The target is a DUF5615 domain-containing protein from Planctomycetota, and the sequence used may represent a single domain of it. Its binding site combines a strand available for backbone pairing with neighboring helices that present nonpolar and charged side chains.

Target sequence: MTPEFYLVLRNTNVDDMLADVVYEAGFDDSSLVVRGGHAAIWVTDRSGELTELIREALAQASDGGLDVLHVEILRDVFAKAQ

Starting design, a 78-residue minibinder: MNYTTTTETRVKDGITYVTIKIVYDTDEYTAEVIDHMEDIAIDIIKYHGEKLLDRIAILGKNDKGKVVVIIKYSVRNN

Modelled complex:
Amino acid sequence: MTPEFYLVLRNTNVDDMLADVVYEAGFDDSSLVVRGGHAAIWVTDRSGELTELIREALAQASDGGLDVLHVEILRDVFAKAQ
Amino acid sequence: MNYTTTTETRVKDGITYVTIKIVYDTDEYTAEVIDHMEDIAIDIIKYHGEKLLDRIAILGKNDKGKVVVIIKYSVRNN
């Protein structure tokens, strides 16, 4: 399963400096987008269980000095149980 | 684990919008919390089936640093 979720950051602008920090934190497999007035890391290309992927992403962001406000999980992540 | 749940419902134009807010008695994003969030979302899918229009889960913390899950979804009434 490749769950899709966003790490919504305190940052309000997507710029080259933030992109470098995000990449160096271990999110070279993710996109940096604007969501709800905030920069967000859009995780779409990691395989595994939702719980472990979210915990790993949060640890990566914290270790990278990123301030995650919350995680948003999209509807299709939960469809696997059907 | 200890948690409290509140539910708000609003109906507009034949669609019911539901917001579930769960406040957990922990400061940590534990596997138990995230698994519980996933179980609730799965139950919503199973209960509503094809009437379920949108769903999103939000995982964060409140002012006291406690973990909060917010699940928002909508269903067609007909």

All structures and binding outcomes here are computed, and none has been checked by experiment. Initially, the binder's third strand pairs with target Val71, Ile73 and Arg75, while its first helix lies against a surface that includes target Leu50, Thr51, Ile54, Arg55 and Phe78. Each mutant makes one change to the incumbent, the best binder so far, and is compared with it.

The first mutant, Ile56→Val, shortens a strand residue that rests against target Glu72. The change appears inconsequential for predicted binding. Valine only grazes target Ile73, and binder Ile42 loses contact with target Ala81, suggesting that neither original contact is essential.

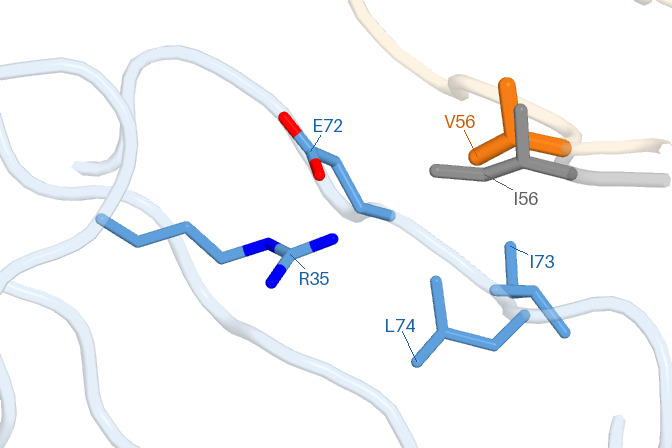
Ile56→Val is shown with the old side chain in gray, the new one in orange, and target Arg35, Glu72, Ile73 and Leu74 in blue. In every panel, a dashed line is a polar contact in that particular model; some don't hold up in repeat predictions, and the text doesn't count them.

Ile56→Asn puts a polar group in place of the same side chain beside target Glu72. The bottom line is that predicted binding is unaffected. Asparagine makes only marginal contact with target Glu72 and Ile73, so nonpolar packing here probably contributes little.

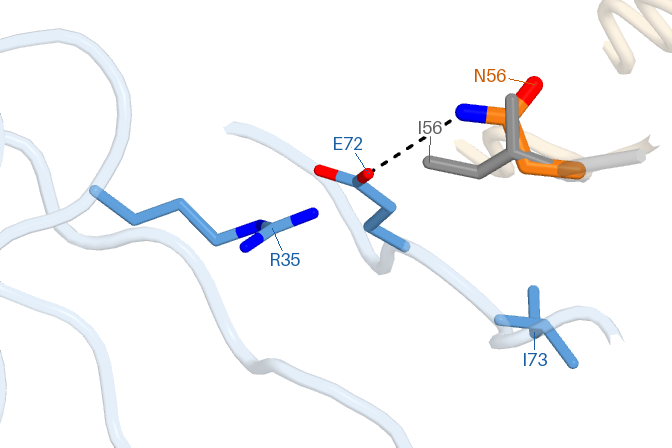
Ile56→Asn is shown with target Arg35, Glu72 and Ile73.

Met37→Tyr alters a helix residue that packs against target Ile73. The modelled association seems to deteriorate sharply, and no reliable bound arrangement emerges. A rigid aromatic ring may not fit where flexible methionine does.

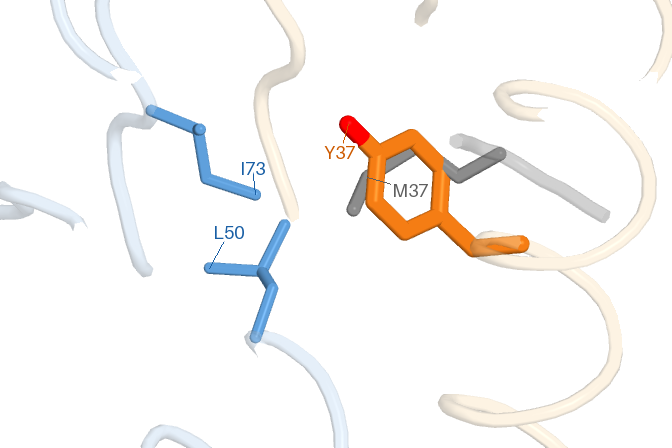
Met37→Tyr is shown with target Leu50 and Ile73.

Leu59→Thr changes a strand residue whose backbone hydrogen-bonds to that of target Val71. Binding is expected to decrease greatly relative to the incumbent. The binder can no longer be placed with confidence. Threonine could form the same backbone bond, so the likelier cause is its smaller, more polar, β-branched side chain.

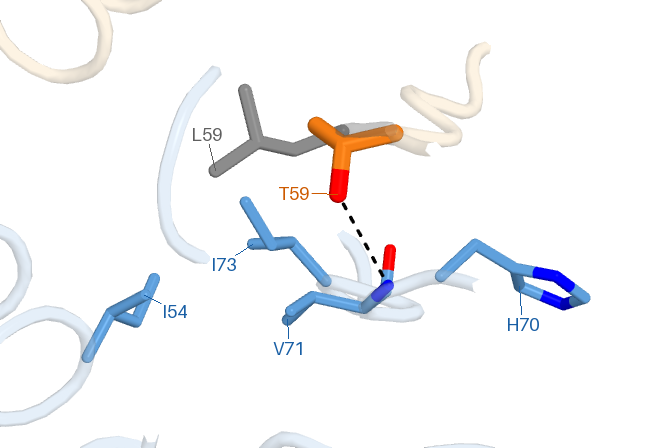
Leu59→Thr is shown with target Ile54, His70, Val71 and Ile73.

Ala57→Trp enlarges a strand residue that pairs with the backbone of target Ile73 and touches both that residue and target Phe78. Predicted binding comes out weaker than for the incumbent. Tryptophan keeps the interactions with target Ile73 but meets target Arg75 instead of Phe78, perhaps because its ring cannot fit the space alanine occupies.

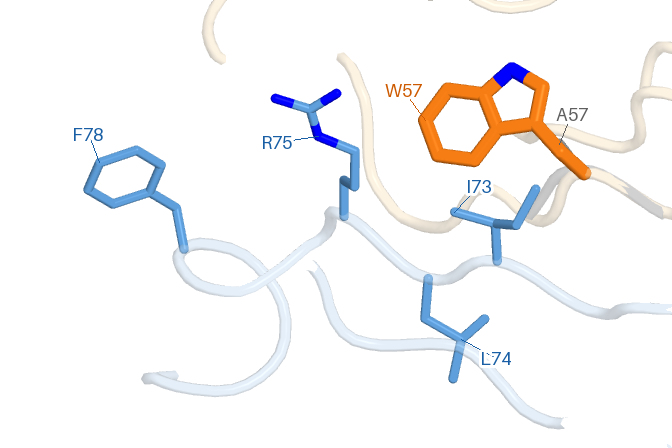
Ala57→Trp is shown with target Ile73, Leu74, Arg75 and Phe78.

Asp35→Leu replaces a helix residue hydrogen-bonded to target Thr51. Taken on its own, it appears neutral for computed binding. Leucine scarcely reaches that threonine, and binder Ile42 leaves target Ala81. A new backbone hydrogen bond from binder Leu52 to target Arg75 may offset these losses.

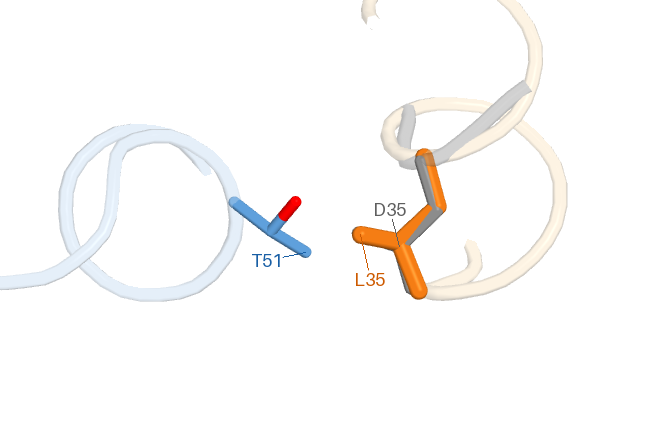
Asp35→Leu is shown with target Thr51.

Asp54→Gln neutralizes a strand residue that forms a salt bridge with target Arg75. The change appears highly detrimental to predicted binding. No dependable complex is obtained, which suggests that the charge pair helps position the strand in the starting design.

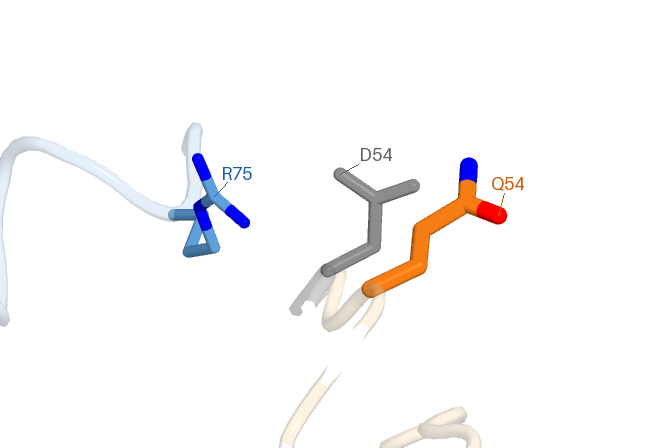
Asp54→Gln is shown with target Arg75.

Ala31→Val enlarges a helix residue that only brushes target Thr51 and Arg55. The net prediction is unaffected binding. Valine packs against both residues, but closer contact with this polar patch apparently adds little.

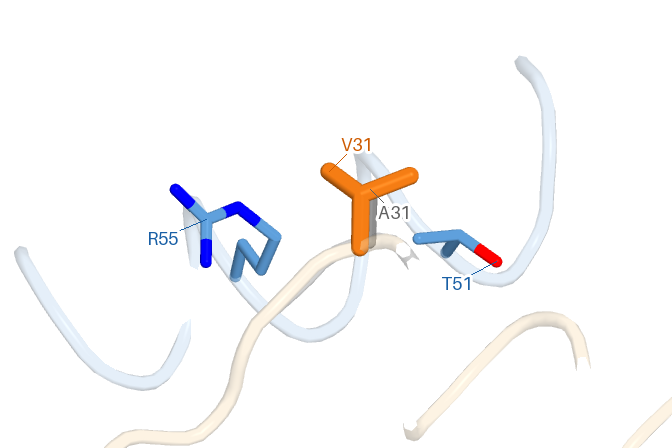
Ala31→Val is shown with target Thr51 and Arg55.

Glu38→Ile replaces an acidic helix residue lying against target Leu50 and Phe78. The modelled association seems to improve, and this mutant becomes the incumbent. Isoleucine retains both contacts and adds target Thr51. Elsewhere, binder Ala31 and Ile56 gain packing against target Arg55 and Leu74, respectively, while binder Ile42 loses target Ala81. The likely benefit is removal of a carboxylate from nonpolar surroundings, where shedding its water is costly.

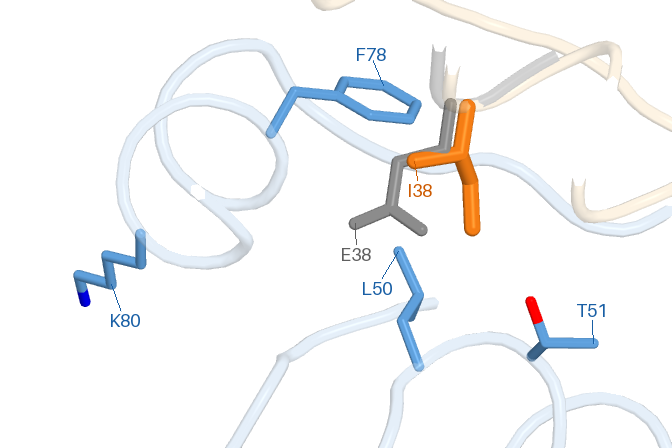
Glu38→Ile is shown with target Leu50, Thr51, Phe78 and Lys80.

Ile45→Val trims a helix residue that contacts target Phe78. Binding is expected to increase relative to the incumbent, and the change is carried forward. Valine touches target Phe78 and Gln82, and binder Ile42 regains target Ala81, although binder Ile38 loses target Phe78. The smaller side chain may let the helix settle better against the target's C-terminal end.

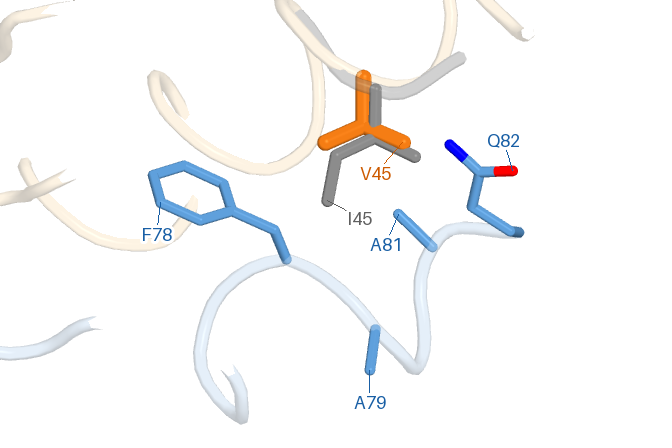
Ile45→Val is shown with target Phe78, Ala79, Ala81 and Gln82.

Ala57→Arg introduces a long, charged side chain where alanine pairs with and packs against target Ile73. Predicted binding comes out far weaker than for the incumbent. No trustworthy placement is found, plausibly because this tight, nonpolar spot accommodates neither the bulk nor the charge.

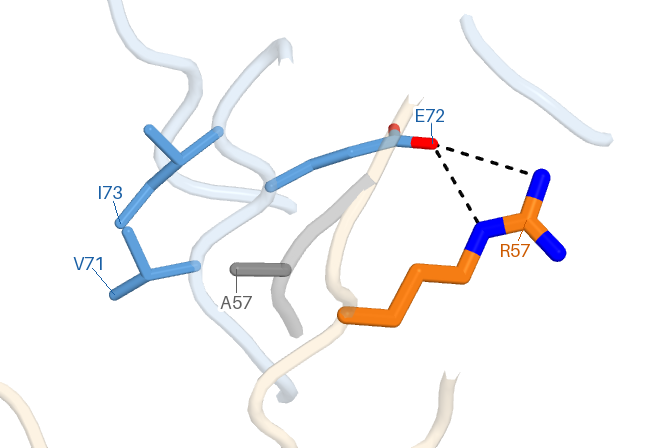
Ala57→Arg is shown with target Val71, Glu72 and Ile73.

Leu59→Ile moves the branch point of a residue that now both pairs with and packs against target Val71. By itself, it appears to disfavor binding in the prediction. Both interactions persist, and binder Ile38 recovers target Phe78, so the contacts do not explain the decline.

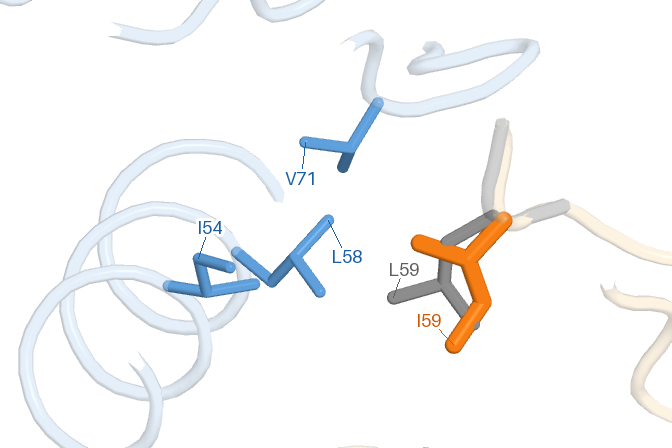
Leu59→Ile is shown with target Ile54, Leu58 and Val71.

Ala31→Ser adds a hydroxyl to a helix residue now resting on target Arg55. It appears to be of no consequence for modelled binding. Serine hydrogen-bonds to target Glu52 and Arg55, but these bonds may merely replace ones made with water.

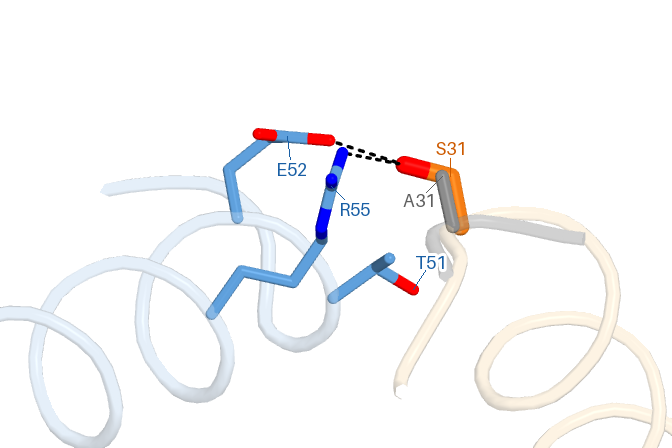
Ala31→Ser is shown with target Thr51, Glu52 and Arg55.

Ala57→His places a polar ring at the strand position that pairs with and touches target Ile73. The predicted result is much poorer binding. Histidine keeps the backbone bond but packs against target Phe78 instead, as binder Ile38 now also does, while binder Ile56 loses target Glu72 and Leu74. Crowding probably disturbs the strand. Since the larger tryptophan cost less, albeit in an earlier incumbent, polarity may matter as well.

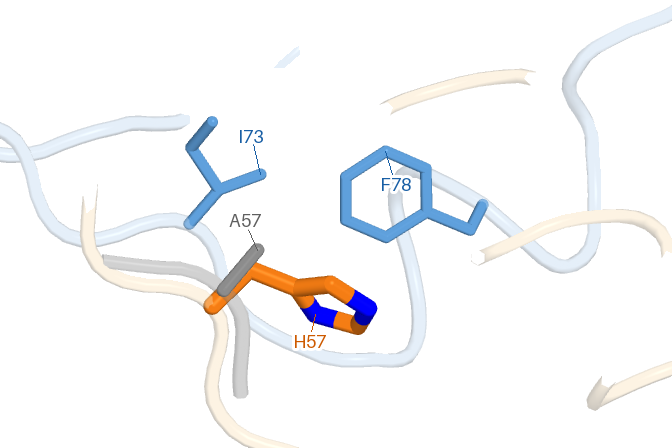
Ala57→His is shown with target Ile73 and Phe78.

Arg55→Leu changes a residue on the binder's third strand that, in the incumbent, leans on target Phe78. The computed association seems to improve greatly, making this mutant the incumbent. Leucine pairs with the backbone of target Arg75 and packs against target Arg75 and Phe78. Binder Ile38 and Ile42 also gain target Phe78, and binder Val45 reaches target Ala79. Leucine probably completes a nonpolar cluster around the phenyl ring while removing a positive charge near the target's arginine.

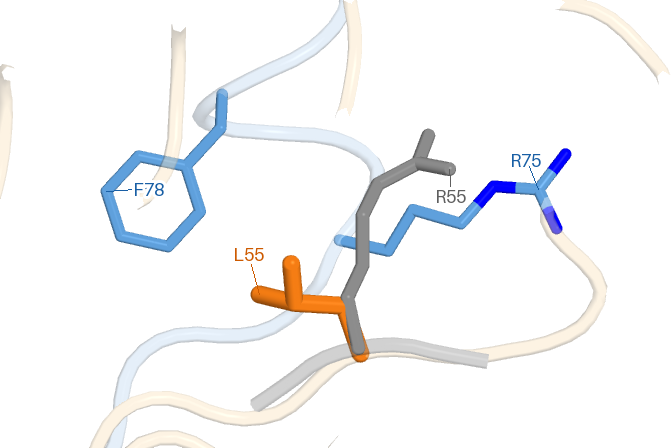
Binder Arg55→Leu is shown with target Arg75 and Phe78.

Ile58→Glu puts an acid at a strand position that contacts target His70. Binding is expected to stay level with the incumbent. Glutamate preserves that contact but sits near the like charge of target Glu72, a repulsion that solvent may screen.

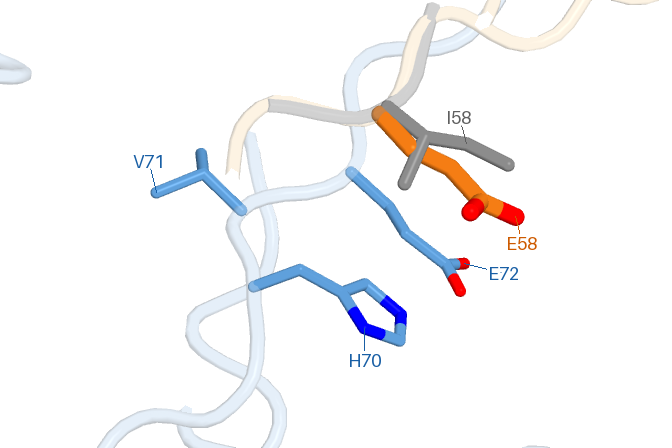
Ile58→Glu is shown with target His70, Val71 and Glu72.

Ile38→Arg revisits the helix position touching target Leu50, Thr51 and Phe78. Predicted binding comes out about equal to that of the incumbent. Arginine keeps target Leu50 and Phe78, presumably through its aliphatic stem, and binder Val45 gains target Phe78. The earlier gain at position 38 may therefore owe more to losing glutamate than to isoleucine itself.

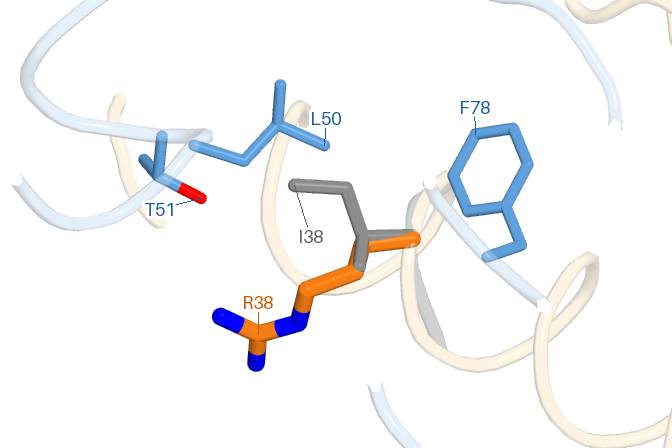
Ile38→Arg is shown with target Leu50, Thr51 and Phe78.

Leu59→Ile is tried again, now alongside binder Leu55, with the original leucine still paired with and packed against target Val71. In this setting it appears neutral for predicted binding. Isoleucine again keeps both interactions. The more extensive interface elsewhere may absorb a penalty that mattered before.

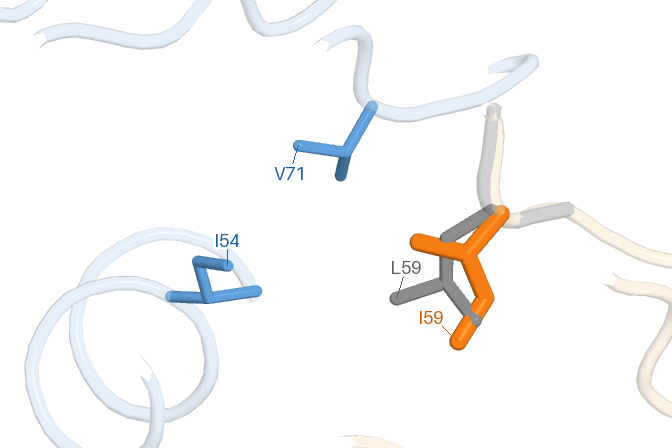
Leu59→Ile is shown with target Ile54 and Val71.

Asp35→Gln lengthens and neutralizes a helix residue that hydrogen-bonds to and packs against target Thr51. The change appears inconsequential for computed binding. Glutamine keeps the hydrogen bond without the packing, and binder Leu53 loses its backbone hydrogen bond to target Arg75. As with leucine, the result suggests that this position needs no charge.

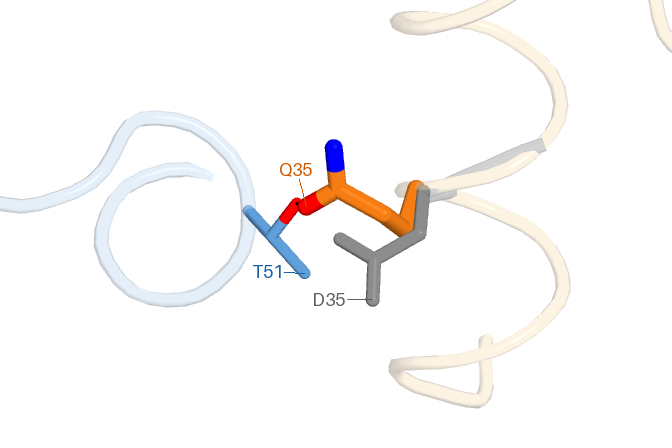
Asp35→Gln is shown with target Thr51.

The best design overall carries Glu38→Ile + Ile45→Val + Arg55→Leu. It is predicted to bind far better than the starting design, and its interface is modelled with confidence.

Final sequence: MNYTTTTETRVKDGITYVTIKIVYDTDEYTAEVIDHMIDIAIDIVKYHGEKLLDLIAILGKNDKGKVVVIIKYSVRNN

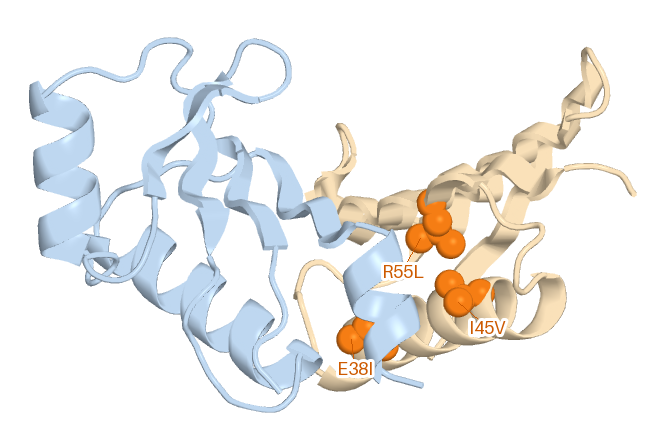
The final complex is shown with the target in pale blue, the binder in pale orange, and the side chains from Glu38→Ile + Ile45→Val + Arg55→Leu as orange spheres.

The predictions favor a binder that pairs with the target's strand and surrounds target Phe78 with nonpolar side chains. Binder positions 55, 57 and 59 supply the backbone bonds to target Arg75, Ile73 and Val71, respectively. Among the residues tried, leucine does best at 55 and small alanine at 57. Leucine is the safest choice at 59, where isoleucine is tolerated only with Leu55 present. On the binder helix, the predictions favor flexible methionine at 37, a non-acidic residue with aliphatic surface at 38, and compact valine at 45. Binder positions 31, 35, 56 and 58 accept every substitution tried, without predicted gain.

The predictions argue against bulky side chains at binder position 57, especially polar ones, and against tyrosine at 37, glutamate at 38, arginine at 55 and threonine at 59. They also counsel keeping binder Asp54: glutamine there is very costly in the starting design, although the salt bridge to target Arg75 is absent from the final interface.